# Nanobody mutations at the surface of a FeoA-like protein

The surface this nanobody covers consists mostly of loops, with short stretches of strand and a little helix. It belongs to a bacterial target, the ferrous iron transporter FeoA-like domain-containing protein.

Target sequence: MVLLMVERECDNQSISLASLPVGARARIKRVEGGRQLLRRLISLGLPLGAEISVLQQRGRGVVVANGGIRVALGSGIADKLMMAPLDAD

Starting nanobody: QVQLQESGGGLVQAGGSLRLSCAASERISSIYAIGWYRQAPGKEREFVATIFSSGTTDYADSVKGRFTISRDNAKNTVYLQMNSLKPEDTAVYYCAAIGKLGGRYGKYWGQGTQVTVSS

Predicted complex (target, then binder):
């Protein structure tokens, strides 16, 4: 019980990509899928710290933009990307 | 505990209008966005409209030009003005806010309000 709460303490400042609305801008703060998923995301242009925009949300997945590159992510992956929302200008 | 409260749903004839309201609890701080979603029977919940803390808005293509989202600047209250309603707009409409509750970011949902558009 206590161990699980300690693991989540730093994450009170993040929300999953799957939960963000269309038009949201956010930074990738943490990936909950281990090193293999992290490497795959890097190859797609989505490393930790990347700033992205949500272009589409469709109950089963999300399309994001990083600069001029569009990337479609399934809901399983979108649930594993923990995001820090960026303040709107 | 209910963190968001929707109101304004009801029965309306096609071509008519309704205005939905969403009051977000003052306990939700650092609100990033408040938006509307809808779910018709047997369908997945779908995005309708959102307003960001900046005042920037976004809409699903199916409602552009007919629905307008707005916000009371002094309050955590958001409105959805729905004009030119069609039977296809029949759904339970949910309000959702992204912000902090007890210092924790989350997406918080209302209980929903029924909108029924008859032909």
């Amino acid at each position: 019980m206590v161990l699980l709460m300690v693991e989540r303490e730093c994450d009170n400042q993040s929300i999953s990509l799957a939960s963000l609305p269309v038009g949201a801008r956010a930074r990738i703060k943490r990936v909950e899928g281990g090193r293999q998923l992290l490497r795959r995301l890097i190859s797609l242009g989505l490393p930790l710290g990347a700033e992205i925009s949500v272009l589409q949300q469709r109950g089963r997945g999300v399309v994001v933009a990083n600069g001029g590159i569009r990337v479609a992510l399934g809901s399983g992956i979108a649930d594993k990307l923990m995001m820090a929302p960026l303040d709107a200008d | 505990q209910v963190q968001l409260q929707e109101s304004g749903g009801g029965l309306v004839q096609a071509g008519g209008s309704l205005r939905l309201s969403c009051a977000a609890s003052e306990r939700i701080s650092s609100i990033y966005a408040i938006g509307w979603y809808r779910q018709a029977p047997g369908k997945e919940r779908e995005f309708v409209a959102t307003i960001f803390s900046s005042g920037t808005t976004d809409y699903a293509d199916s409602v552009k030009g007919r629905f307008t989202i707005s916000r009371d600047n002094a309050k955590n209250t958001v409105y959805l003005q729905m004009n030119s309603l069609k039977p296809e707009d029949t759904a339970v409409y949910y309000c959702a806010a992204i912000g902090k509750l007890g210092g924790r970011y989350g997406k918080y949902w209302g209980q929903g309000t029924q909108v029924t558009v008859s032909s």

All structures and effects on binding described here are computed by a predictive model, not measured in a laboratory. Numbering runs sequentially along each chain rather than following an antibody scheme. Every mutation is in the binder, whose recognition loops are CDR1, CDR2 and CDR3. Each variant is built from and compared with the incumbent, the best design so far.

## T50->K and K107->H

What happens with lysine at CDR2 position 50 and histidine at CDR3 position 107?

Prediction: The pair is predicted to destabilize the complex. In the starting design, T50 rests on target P21, while K107 hydrogen-bonds to the backbone of target S19. The variant has no reliable pose, but a long, charged side chain may fit poorly against proline.

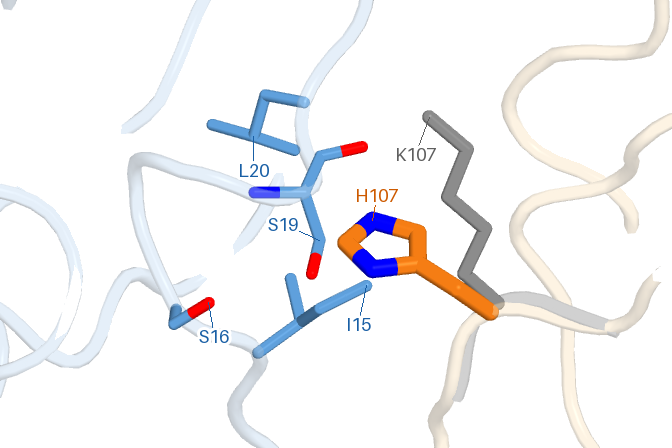
K107->H is overlaid on the earlier pose near target I15, S19 and L20, with the old side chain gray, the new one orange and target residues blue. Each close-up shows one of several predicted models, with close polar atoms joined by dashes; only those that persist from model to model count as bonds in the text.

## F52->W and S54->I

How does CDR2 fare with two bulkier side chains?

Prediction: These mutations are expected to destabilize the complex. F52 lies across target P21, G23 and A24, and S54 meets target A88. Tryptophan might be too large for that patch, although the new contacts are uncertain.

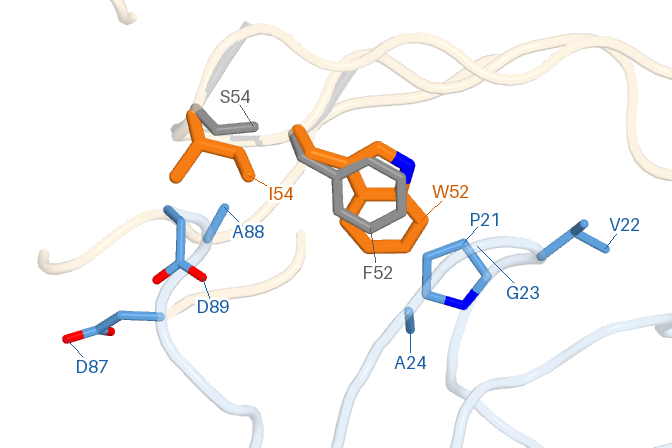
F52->W and S54->I are laid onto the earlier pose beside target P21 to A24 and D87 to D89.

## Y32->K and F52->L

What follows when two aromatic residues become lysine and leucine?

Prediction: A less stable complex is predicted. Y32 in CDR1 sits against target A24 and P85 and hydrogen-bonds to the backbone of target R25. The variant cannot be placed confidently, but losing both rings plausibly removes broad contact around target A24.

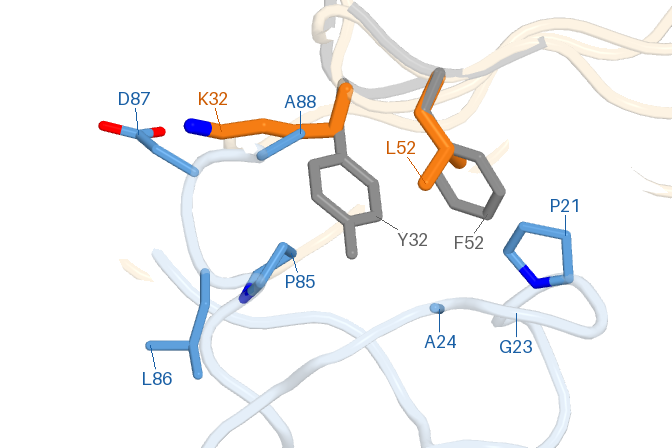
Y32->K and F52->L appear on the earlier pose near target P21, G23, A24 and P85.

## I98->W and R104->S

How do tryptophan and serine behave at these CDR3 positions?

Prediction: Together they are predicted to destabilize the complex. I98 nestles against nonpolar target residues I15, L20 and P21, whereas R104 only grazes target N12. Crowding by tryptophan is a reasonable guess, with no dependable pose to confirm it.

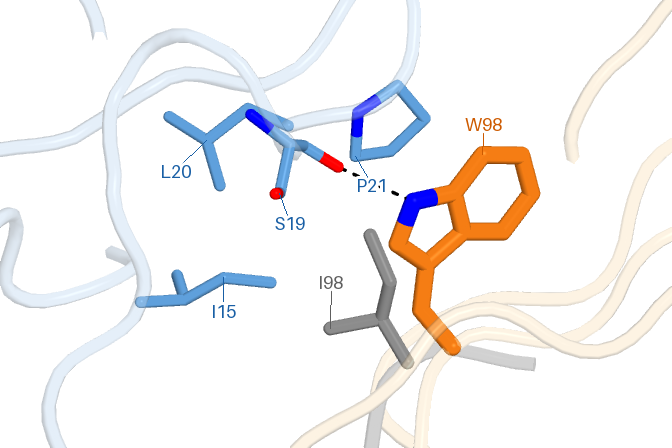
I98->W is shown with target I15, S19, L20 and P21.

## S54->L and D58->S

What if CDR2 gains a leucine and exchanges an aspartate for serine?

Prediction: This variant is predicted to stabilize the complex greatly, and it becomes the incumbent. Binder position 54 moves its contact from target A88 to D87. Where D58 simply leans on target V22, S58 hydrogen-bonds to that residue's backbone. A small, neutral hydroxyl may suit this largely nonpolar spot better than a carboxylate, though neither mutation is tested alone.

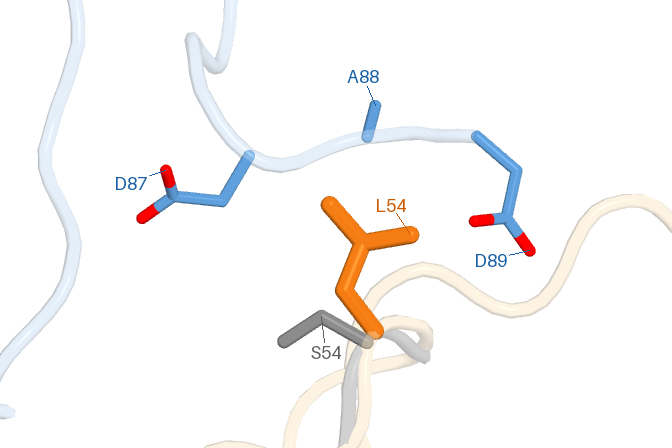
S54->L is shown near target D87, A88 and D89, with the old binder laid onto the new pose.

## K107->E and Y108->F

What comes of reversing a charge and removing a hydroxyl in CDR3?

Prediction: Computed stability is essentially unchanged, so the incumbent stays. Like K107, E107 touches and hydrogen-bonds to target S19, suggesting that this contact matters more than the sign of the charge. Y108 has no consistent partner, and F108 merely brushes target V6.

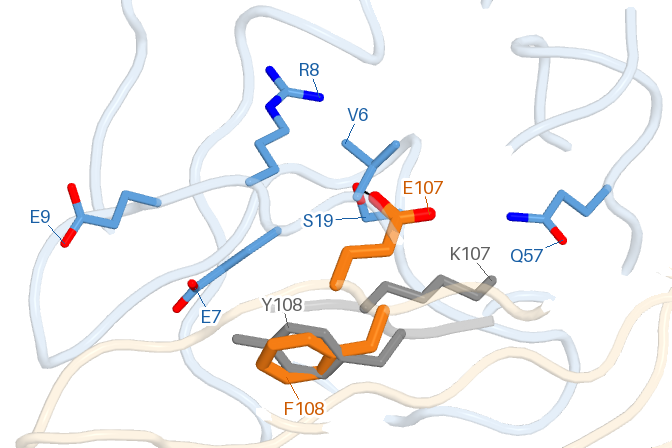
K107->E and Y108->F are drawn with target V6 to E9, S19 and Q57.

## L54->W and I98->P

How does the complex respond to tryptophan in CDR2 and proline in CDR3?

Prediction: Strong destabilization is predicted. In the incumbent, L54 contacts target D87, and I98 contacts target I15 and P21. No trustworthy pose emerges, but proline could both reduce that nonpolar contact and distort the base of CDR3.

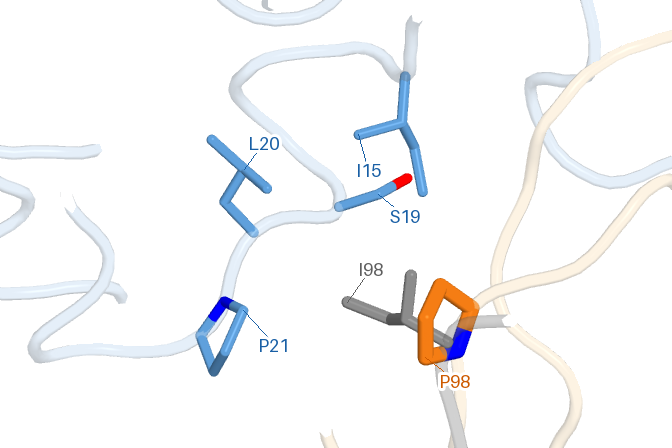
I98->P is overlaid on the earlier pose beside target I15, S19, L20 and P21.

## T50->M and F52->I

What is the effect of methionine and isoleucine in CDR2?

Prediction: They are expected to destabilize the complex severely. T50 and F52 both press on target P21. The replacements' contacts are unresolved, but hydrophobic character alone seems insufficient here, perhaps because a flat ring matches the proline and glycine surface better.

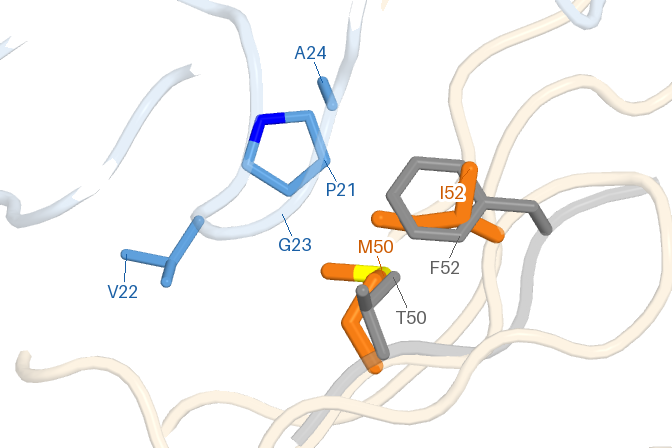
F52->I and T50->M are shown with target P21, V22, G23 and A24.

## A33->S and F52->S

What do serines at positions 33 and 52 do?

Prediction: The modelled complex is greatly destabilized. A33 only skims target P21, while F52 covers it along with target G23 and A24. Serine is probably too small to replace that ring, although the variant's placement is uncertain.

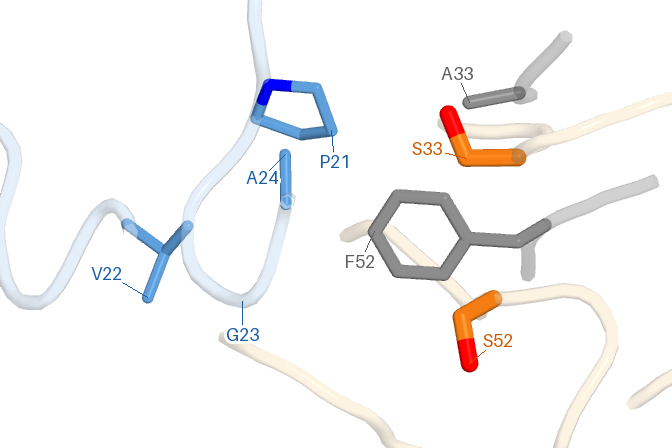
F52->S and A33->S appear beside target P21 to A24.

## R104->H and K107->A

What happens when two basic CDR3 residues become histidine and alanine?

Prediction: The change is predicted to destabilize the complex. In this incumbent, R104 forms a salt bridge with target E9, which H104 exchanges for a hydrogen bond to target N12. A107 loses the bond to target S19 and scarcely reaches the surface. Binder F47 gains contact with target P21, but binder L54 and K100 lose their links to target D87 and N12, respectively. The lost polar contacts may outweigh the gains.

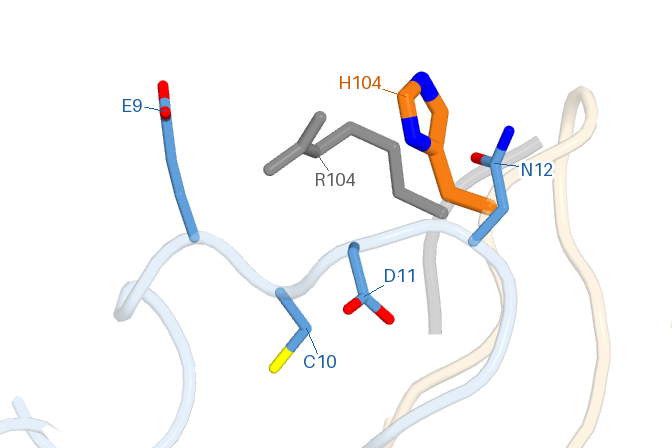
R104->H is drawn with target E9, C10, D11 and N12.

## Y32->K and A33->I

How does CDR1 fare with adjacent lysine and isoleucine?

Prediction: This pair is predicted to destabilize the complex sharply. Y32 spans target A24, P85, D87 and A88, whereas K32 makes only glancing contact with target D87. I33 settles against target P21 as binder I98 loses it, so the larger residue may just displace an existing contact.

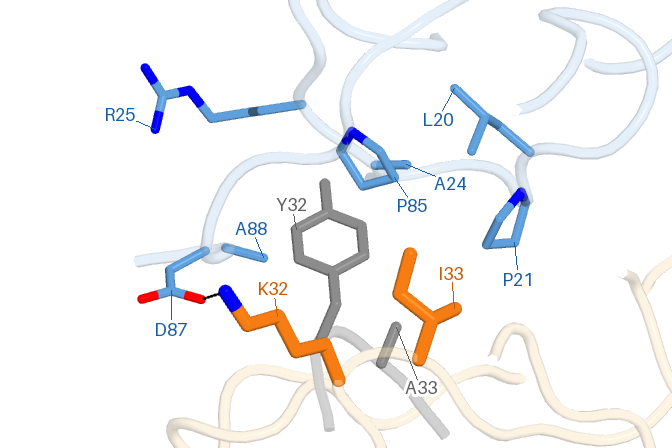
Y32->K and A33->I are shown near target P21, A24, P85, D87 and A88.

## A33->Y and G103->S

What results from tyrosine in CDR1 and serine in CDR3?

Prediction: A large destabilization is computed. Y33 goes beyond alanine's light touch, lying on target P21 and hydrogen-bonding to the backbone of target S19. However, the pose shifts: binder F47 gains target P21 while binder I98 loses it, and binder K100 loses its bond to target N12. S103, like glycine, hardly meets target N12. The new contacts appear to come at the expense of the overall fit.

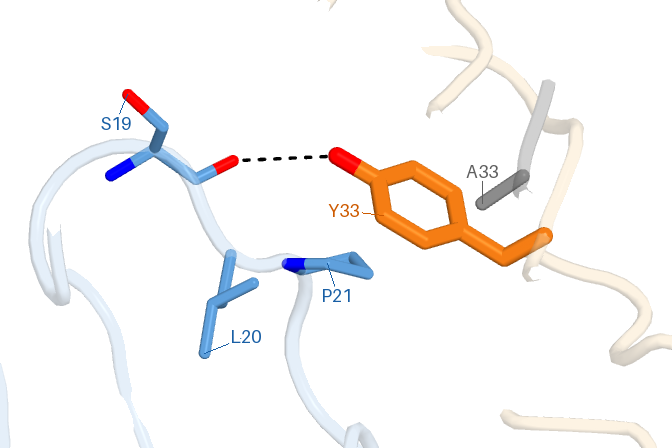
A33->Y is drawn beside target S19, L20 and P21.

## S58->F and Y105->N

What if CDR2 gains an aromatic ring while CDR3 gives one up?

Prediction: The exchange is expected to destabilize the complex. F58 touches target G23 but lacks serine's bond to target V22. Y105 lies against target Q13 and S14, while N105 hydrogen-bonds to the backbones of target N12 and S14 and touches target I15. These gains may not repay the lost hydroxyl bond and tyrosine packing.

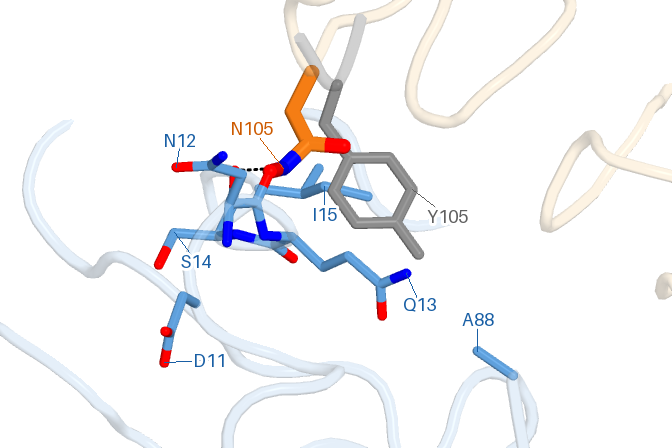
Y105->N is shown with target D11 to I15 and A88.

## F52->H and Y105->H

How do histidines perform at two aromatic positions?

Prediction: They are predicted to destabilize the complex markedly. The original rings cover separate target patches, F52 around P21 and Y105 at Q13 and S14. A smaller, more polar ring may cover these less well, but no convincing pose shows how.

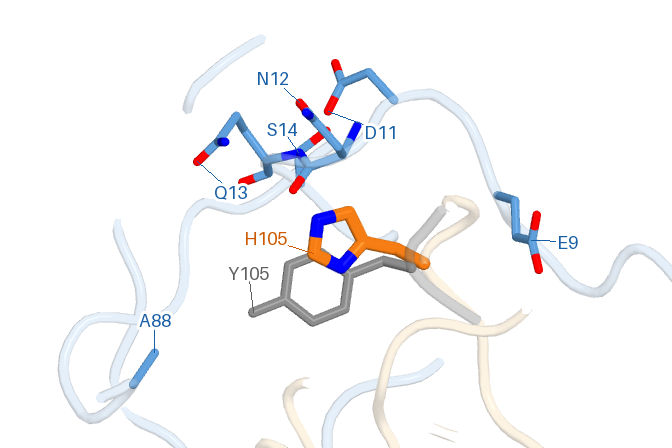
Y105->H is laid onto the earlier pose near target N12, Q13 and S14.

## A33->L and G106->Y

What follows from enlarging two small residues in CDR1 and CDR3?

Prediction: The complex is expected to be heavily destabilized. A33 only just reaches target P21, as G106 does target I15. The variant's contacts are unknown, though light contact need not mean there is room for a large side chain.

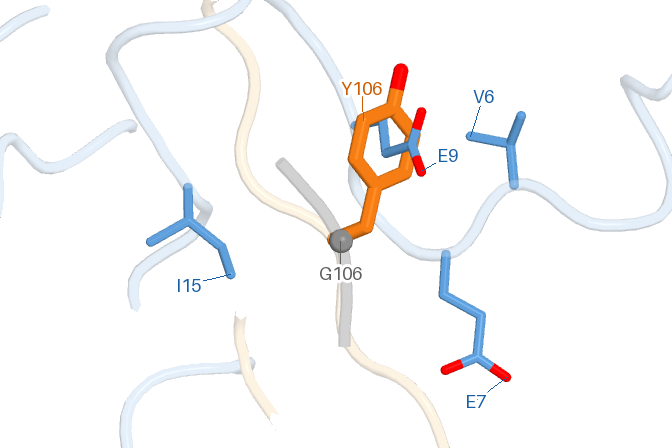
G106->Y is overlaid on the earlier pose with target V6, E7, E9 and I15.

## L54->S and Y105->R

What happens when position 54 returns to serine and position 105 becomes arginine?

Prediction: The combination is predicted to stabilize the complex, making this variant the incumbent. S54 gives up leucine's contact with target D87 and finds no regular partner. Where Y105 rests on target Q13 and S14, R105 lies along target Q13, I15 and P85. It also hydrogen-bonds to the backbone of target Q13, and its own backbone bonds to that of target N12.

Elsewhere, binder K100 switches its hydrogen bond from target N12 to Q13, and binder E44 gains one to the backbone of target R60. Arginine's reach and hydrogen-bond donors plausibly suit the target loop, although its contribution is not isolated.

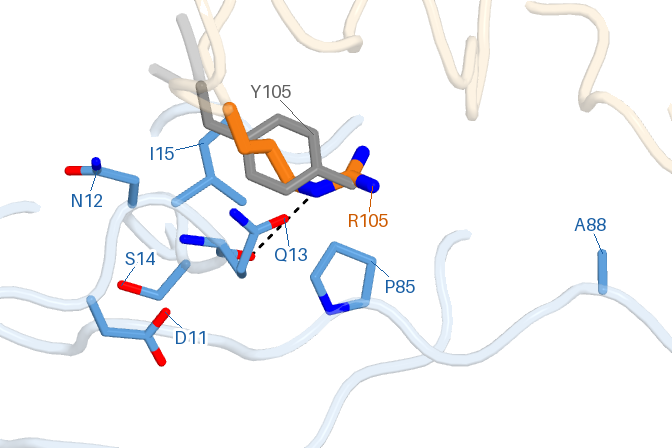
Y105->R is drawn with target D11 to I15, P85 and A88.

## F52->Q and S58->I

How does CDR2 fare with glutamine and isoleucine?

Prediction: These mutations are predicted to destabilize the complex substantially. Q52 hydrogen-bonds to the backbone of target G23 but loses the ring's packing across target P21, G23 and A24. I58 touches target V22 and G23 without serine's hydrogen bond. Binder Y32 gains contact with target P21, apparently too little to compensate.

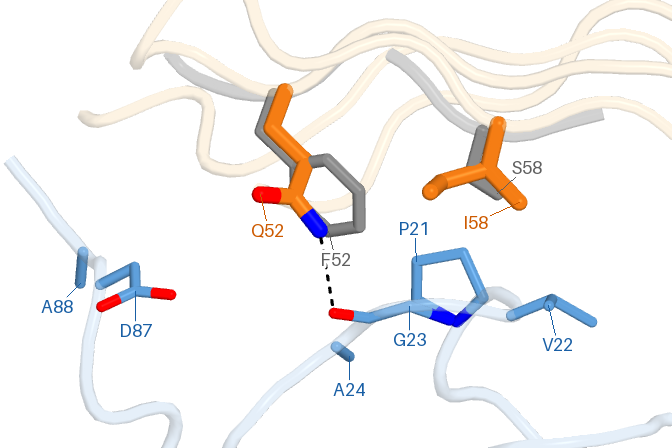
F52->Q and S58->I are shown with target P21 to A24, D87 and A88.

## The design carrying D58->S and Y105->R

The best design overall is the incumbent produced by L54->S and Y105->R: QVQLQESGGGLVQAGGSLRLSCAASERISSIYAIGWYRQAPGKEREFVATIFSSGTTSYADSVKGRFTISRDNAKNTVYLQMNSLKPEDTAVYYCAAIGKLGGRRGKYWGQGTQVTVSS

It differs from the start only by D58->S and Y105->R, which together are predicted to stabilize the complex greatly. Confidence in its modelled interface is moderate.

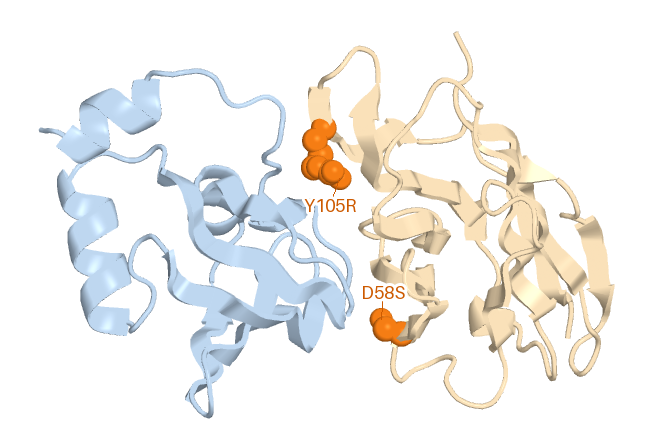
The whole final complex shows the target in pale blue and the binder in pale orange, with the side chains from D58->S and Y105->R as orange spheres.

## What this target wants from a binder

Because the mutations come in pairs, preferences at single positions are inferences. The predictions favor a closely fitted, largely nonpolar center around target P21 to A24. The binder supplies it with aromatic Y32, F47 and F52, compact T50 and A33, and branched, hydrophobic I98.

Around that center, they favor hydrogen bonds to the target backbone: a small hydroxyl at binder position 58 for target V22, and arginine at 105 for target N12 and Q13. Binder position 107 seems to need a polar side chain that reaches target S19, whether lysine or glutamate.

The predictions argue against replacing binder Y32, T50, F52 or I98, enlarging A33, or putting a bulky hydrophobic residue at 58. They also disfavor gaining a local contact at the cost of the existing fit around target P21.